Researcher: How does this antibody Fv sit on its target, a putative acyltransferase from Pseudomonadota?

Target: MVWSPAKPAPETYLQKAQDRIIFVAEDDSGQIIGYGDLELNGHIDHLYTHPDWVGTGVGTAVYQALEAAARKKGMVLLFVEASESARYLFERQGFHIDNRNDFSINNVPIHNYRMSKQLA

Starting design: VH: EVQLVQSGAEVKKPGESLKISCKGSGYTSSFLVVGWVRQMPGKGLEWMGDILIPLNYAYYSEKFKVQVTISADKSISTAYLQWSSLKASDTAMYYCARDTHQDDYYYAYWGQGTLVTVSS VL: DIVMTQTPLSLSVTPGQPASISCRSSQSVVAKDGITLLHWYLQKPGQSPQLLIYEASNRFEGVPDRFSGSGSGTDFTLKISRVEAEDVGVYYCMQALKIPLTFGQGTKVEIK

Modeller: The structures here are computed, and every effect on binding is estimated from them rather than measured. H: and L: mark the heavy and light chains, target residues have no prefix, and numbering is sequential along each chain.

The heavy chain dominates. CDR-H1 and CDR-H2 cover a hydrophobic patch around Ile32, Tyr35 and Tyr48, while CDR-H3 hydrogen-bonds to His46, Thr49 and Ser83. H:Val2 and H:Tyr109 rest against Ile105. The light chain meets the loops around His50 and Val108.

Researcher: What does H:P54D/H:Y57I/H:Y59L do?

Modeller: It is predicted to be very harmful. In the starting CDR-H2, H:Pro54 lies against Tyr35, and both tyrosines contact Gln31 and Ile32 and hydrogen-bond to the Ile32 backbone. The variant has no reliable pose. Losing the hydroxyls and putting a charge beside Tyr35 could both matter, but their effects cannot be separated.

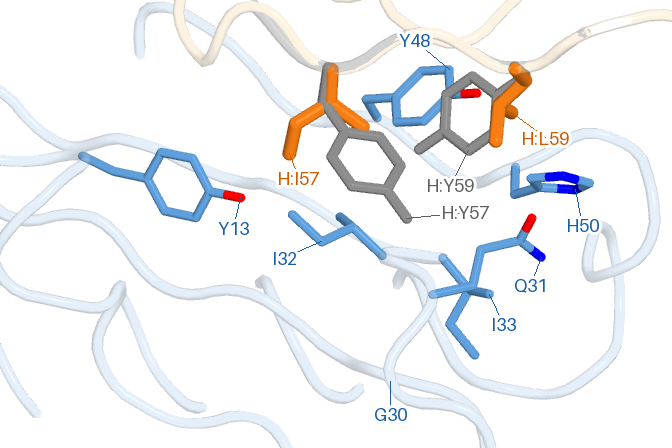
H:Y57I/H:Y59L overlaid on the earlier pose near Gln31, Ile32 and His50, with old side chains gray, new ones orange and target residues blue. Dashes in these pictures mark polar contacts in a single prediction; some don't hold up in repeat predictions, and the text doesn't count them.

Researcher: And H:L55F, in the same loop?

Modeller: The predicted effect is strongly negative. H:Leu55 nestles against Tyr13 and Tyr35, whereas the phenylalanine variant cannot be placed with confidence. A rigid ring may fit this spot poorly in the starting design.

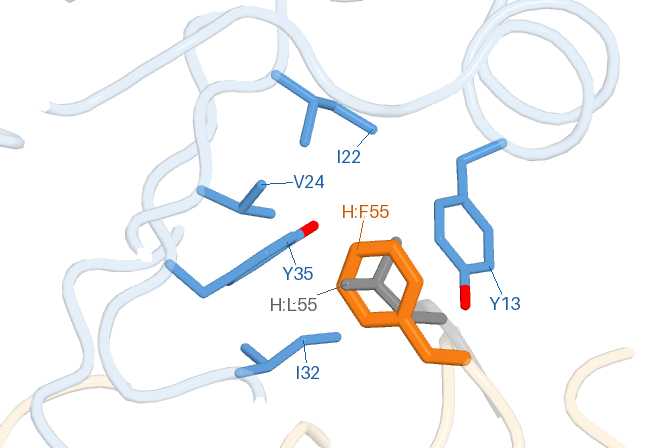
H:L55F beside Tyr13, Val24 and Tyr35.

Researcher: What about H:L52I?

Modeller: That is predicted to be harmful. H:Leu52, also in CDR-H2, contacts Tyr35 and Tyr48, and with isoleucine the pose becomes uncertain. The two side chains are alike in size and hydrophobicity, which suggests that shape matters here.

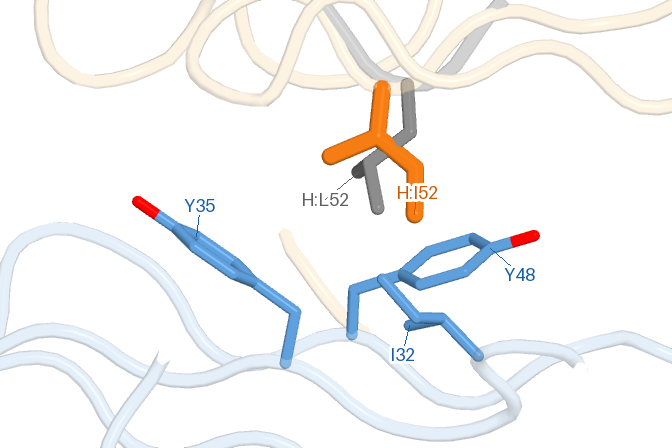
H:L52I beside Ile32, Tyr35 and Tyr48.

Researcher: How does L:L97V fare in CDR-L3?

Modeller: It is predicted to be helpful, and this variant becomes the parent sequence, on which further mutations are made. Leucine and valine both only graze Pro51 and Asp52, so their own contacts do not explain it. The benefit may be indirect: L:Ile99 now reaches Pro51 and H:Gln102 hydrogen-bonds to the Asp45 backbone, although H:Glu1 leaves Ile105.

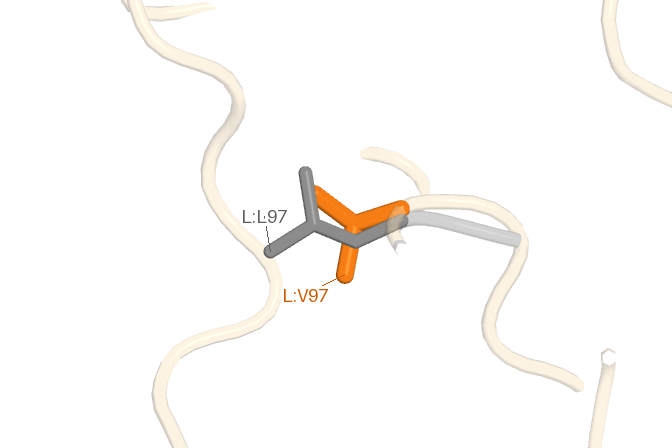
L:L97V, with no target residue near enough to show.

Researcher: What happens with H:Q102H in CDR-H3?

Modeller: The predicted effect is neutral, so the parent sequence stands. Histidine gives up glutamine's hydrogen bond to the Asp45 backbone, forms one to the Leu47 backbone, and lies against His46 and Leu47. That looks like an even trade.

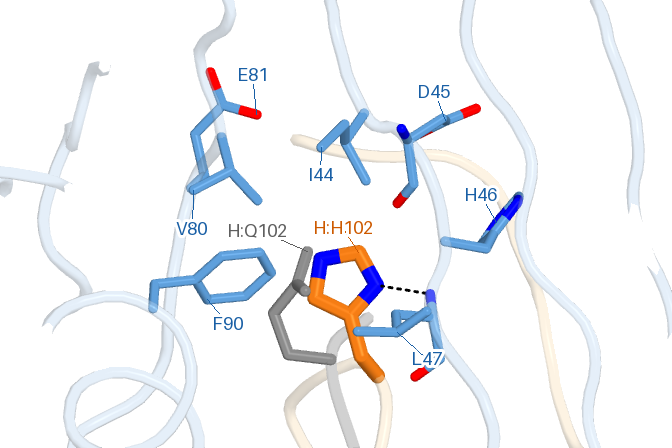
H:Q102H near Asp45, His46 and Leu47.

Researcher: And L:E55S in CDR-L2?

Modeller: It is predicted to be harmless, but is not kept. Glutamate only brushes Ser85, and serine makes no consistent contact, so there is probably little to lose. H:Tyr105 also stops packing against Thr49, at no evident cost.

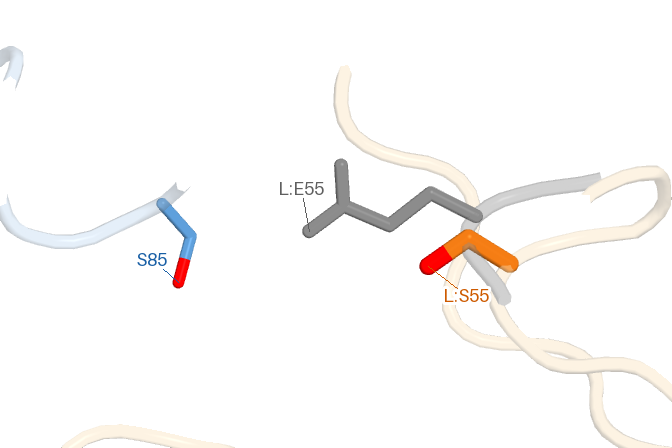
L:E55S near Ser85.

Researcher: What does H:L52M do?

Modeller: Its predicted effect is negative. Methionine still touches Tyr35 and Tyr48. Elsewhere, the backbones of H:Ile53 and H:Lys74 gain hydrogen bonds to Gln15, while H:Tyr27 loses Ile105 and H:Gln102 loses its bond to Asp45. Taken with the isoleucine result, this suggests that leucine's particular shape seats the loop better.

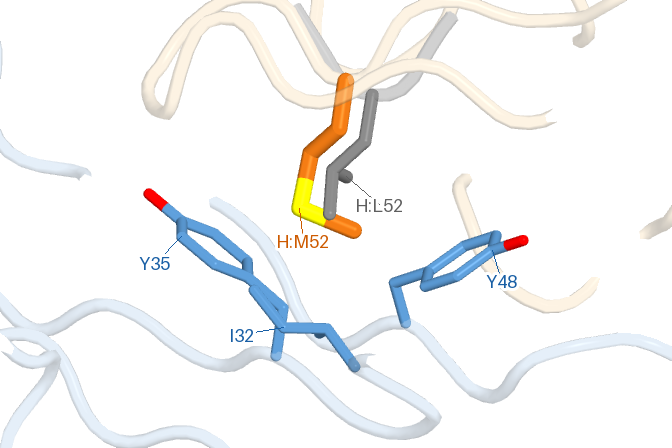
H:L52M beside Ile32, Tyr35 and Tyr48.

Researcher: How about L:F60Y?

Modeller: Little change is predicted, and phenylalanine stays. This CDR-L2 ring rests on Val108 and Ile110, which tyrosine merely skims. A new hydrogen bond from H:Gln102 to the Leu47 backbone may offset the looser packing.

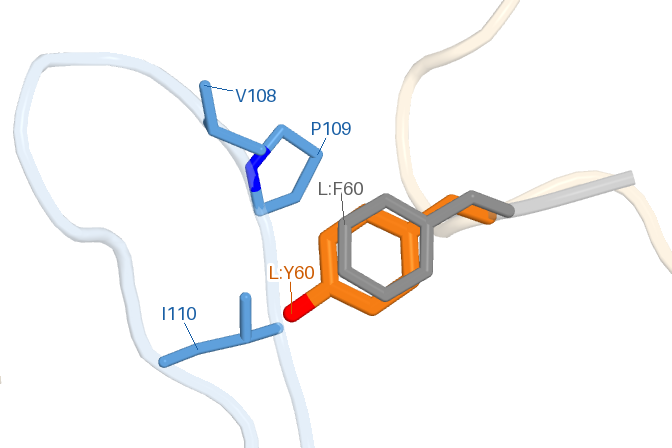
L:F60Y near Val108, Pro109 and Ile110.

Researcher: What comes of H:T28F/H:Q102H/L:D33N?

Modeller: The predicted effect is positive, and all three mutations enter the parent sequence. Position 28 in CDR-H1 has no stable contact before or after. H:His102 leans on His46 in place of glutamine's bond to Asp45, and L:Asn33 in CDR-L1 touches Gly55 as aspartate does. These contacts leave the gain unexplained. H:Q102H alone is neutral, so the other mutations or the combination presumably account for it.

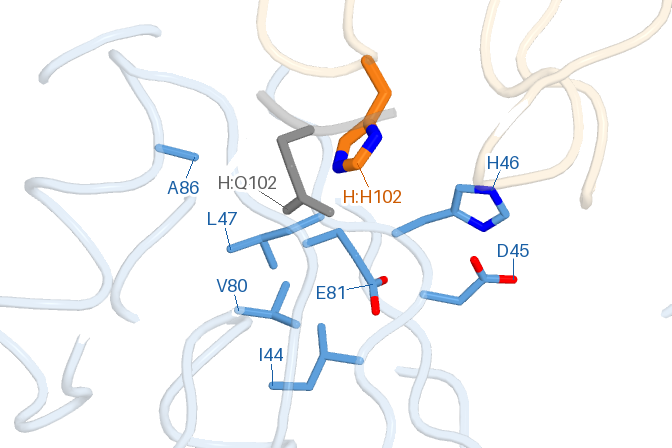
H:Q102H near Asp45, His46, Leu47 and Ala86.

Researcher: What if H:F28L follows?

Modeller: It is predicted to be harmless, with no gain, so phenylalanine remains. Leucine reaches Ile105, where phenylalanine has no steady partner. Hydrogen bonds appear from H:His102 to the Asp45 backbone and from H:Asp103 to Thr49, while the H:Val2 backbone loses its bond to Asn106. Added contacts need not improve predicted binding.

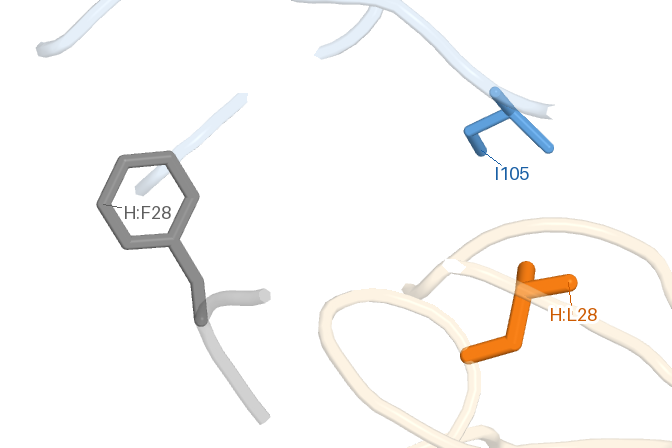
H:F28L near Ile105, with the old binder overlaid on the new pose.

Researcher: And H:L55I?

Modeller: The predicted effect is neutral, and leucine is retained. Isoleucine preserves the contacts with Tyr13 and Tyr35 and adds Ile32. Unlike position 52, this site seems to accept either branching pattern.

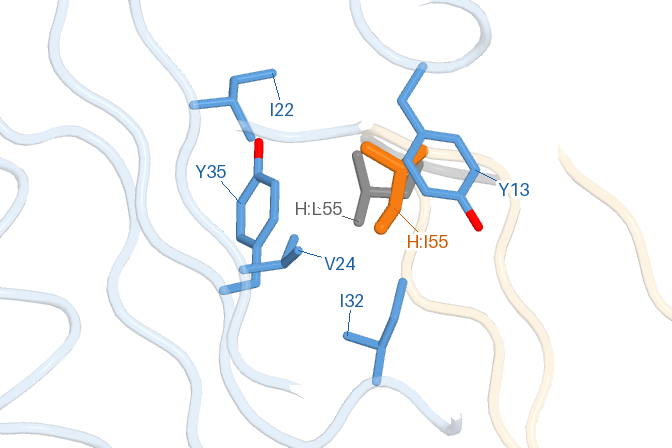
H:L55I beside Tyr13, Ile32 and Tyr35.

Researcher: What about H:Y59L/H:T100D/H:Y109L?

Modeller: Together they are predicted to be very harmful. H:Leu59 keeps His50 but loses tyrosine's contacts with Gln31, Ile32 and Tyr48, including the hydrogen bond to the Ile32 backbone. In CDR-H3, H:Thr100 lies against Ile110, whereas aspartate only grazes Ser83. H:Leu109 still meets Ile105.

Elsewhere, L:Phe60 gains Ile110, L:Glu61 forms a salt bridge with Arg100 but nears the like-charged Asp102, and H:Val2 loses its bond to Asn106. H:Y59L is a plausible culprit, being shared with another strongly negative variant, but neither isolates it.

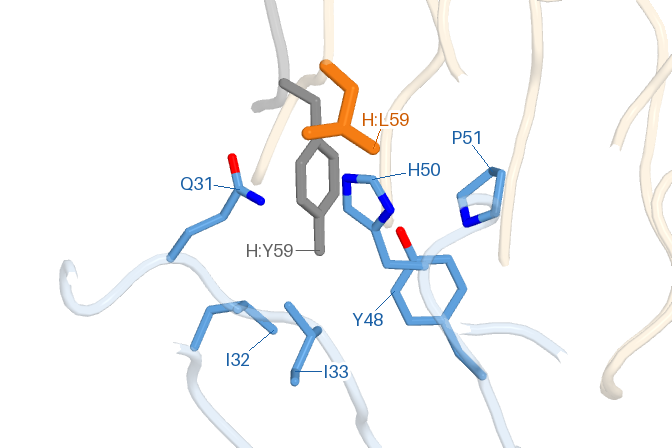
H:Y59L near Gln31, Ile32, Tyr48 and His50.

Researcher: How does H:V33I fare in CDR-H1?

Modeller: It is predicted to make little difference and is not adopted. Either residue contacts Tyr48, but with isoleucine H:Leu52 loses its hold on that ring. The extra carbon may simply compete with its neighbour.

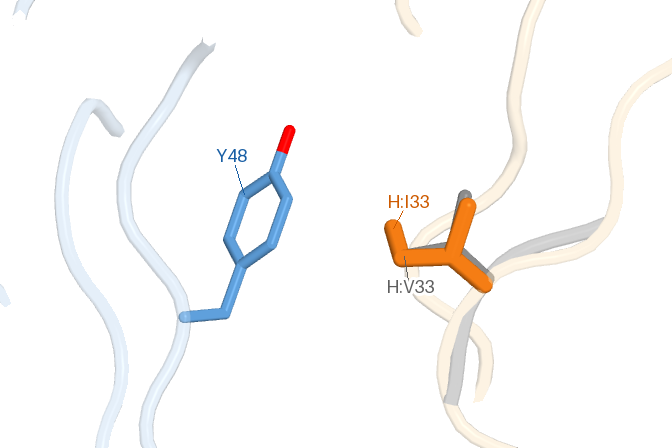
H:V33I beside Tyr48.

Researcher: And H:Y109D?

Modeller: Here the predicted effect is negative. Tyrosine's packing against Ile105 gives way to a hydrogen bond from aspartate to Asn106. H:Thr100 picks up Ile105, and the H:Val2 backbone lets go of Asn106. A small, charged side chain is probably a poor cover for this hydrophobic spot.

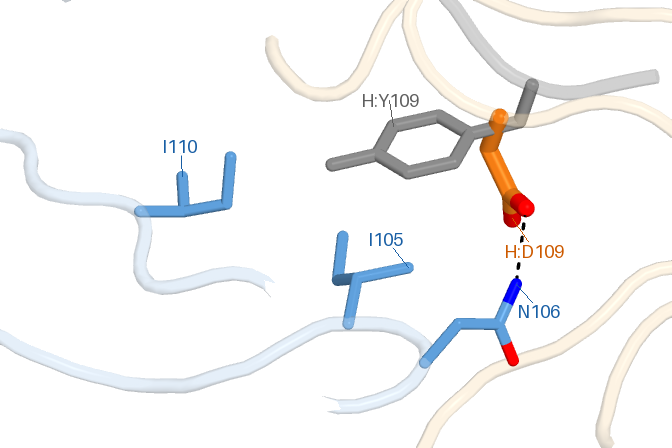
H:Y109D near Ile105, Asn106 and Ile110.

Researcher: What does H:L55Y/H:H102T/H:Y105W do?

Modeller: The combination is predicted to be harmful. H:Tyr55 keeps leucine's partners, adds Pro10, Val24 and Ile32, and hydrogen-bonds through its backbone to Tyr13. H:Thr102 loses histidine's packing against His46 and makes only glancing contacts. H:Trp105 retains the bond to the Thr49 backbone and the Pro51 contact, but packs against Tyr48 instead of Thr49 and Val54.

Other contacts shift too: H:Leu32 loses Tyr35 and H:Tyr57 loses Tyr13, despite gains such as a salt bridge from L:Glu61 to Arg100. The larger rings may displace their neighbours, or threonine may underfill its site, but no single mutation can be blamed.

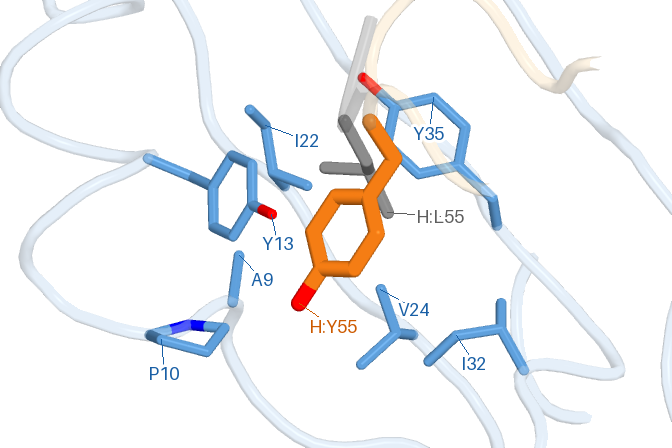
H:L55Y among Pro10, Tyr13, Val24, Ile32 and Tyr35.

Researcher: What about L:L101F in CDR-L3?

Modeller: It is predicted to be helpful and joins the parent sequence. Leucine has no lasting contact with the target, while phenylalanine reaches Pro51. Aromatic rings pack well against proline, which plausibly explains the gain. Hydrogen bonds also appear between the H:Pro54 backbone and Gln15, and between H:His102 and the Leu47 backbone.

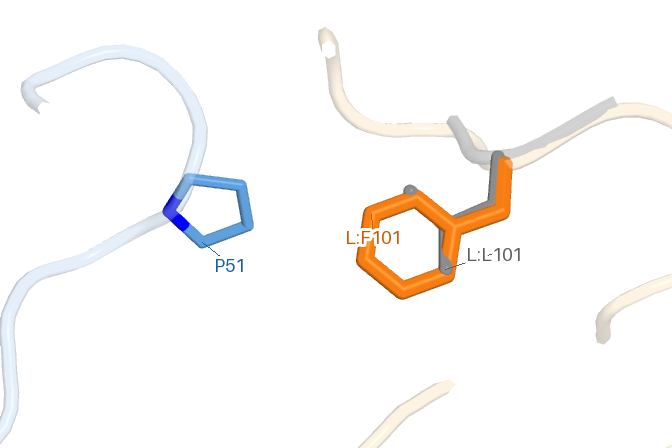
L:L101F beside Pro51.

Researcher: Which design is best overall?

Modeller: The one carrying H:T28F/H:Q102H/L:D33N/L:L97V/L:L101F. Its predicted binding is far better than the starting design's, and its interface is modelled with confidence, with H:Phe28 now resting on Ile105.

Its sequence: VH: EVQLVQSGAEVKKPGESLKISCKGSGYFSSFLVVGWVRQMPGKGLEWMGDILIPLNYAYYSEKFKVQVTISADKSISTAYLQWSSLKASDTAMYYCARDTHHDDYYYAYWGQGTLVTVSS VL: DIVMTQTPLSLSVTPGQPASISCRSSQSVVAKNGITLLHWYLQKPGQSPQLLIYEASNRFEGVPDRFSGSGSGTDFTLKISRVEAEDVGVYYCMQAVKIPFTFGQGTKVEIK

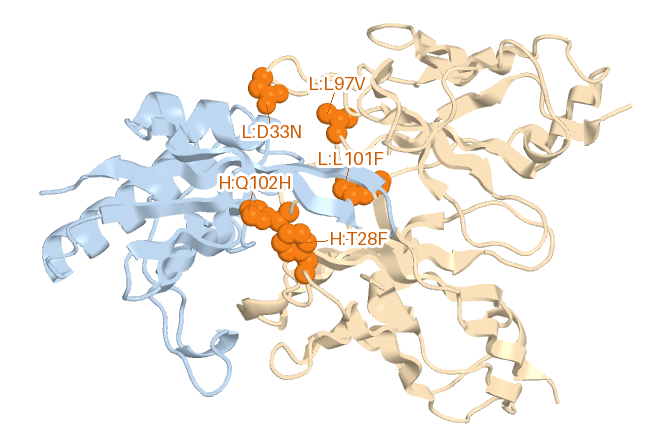
The final complex, with the target pale blue, the binder pale orange and side chains that differ from the start as orange spheres.

Researcher: So what does this target want from a binder?

Modeller: The predictions favor closely fitted hydrophobic side chains over Tyr13, Ile32, Tyr35 and Tyr48. That means leucine at H:52, leucine or isoleucine at H:55, and valine or isoleucine at H:33, alongside H:Leu32. They also favor keeping H:Tyr57 and H:Tyr59, which both pack and bond to the Ile32 backbone, though that evidence comes from combined mutations.

In CDR-H3, glutamine or histidine suits H:102 beside His46, H:Tyr105 bonds to the Thr49 backbone, and H:Tyr109 covers Ile105. In CDR-L3, the preference is for valine at L:97 and phenylalanine at L:101, where it reaches Pro51. L:55, L:60 and H:28 tolerate some variation.

The predictions argue against isoleucine or methionine at H:52, phenylalanine at H:55 and aspartate at H:109. Added bulk looks useful where it reaches surface that a shorter side chain misses, and risky where the loops already fit closely.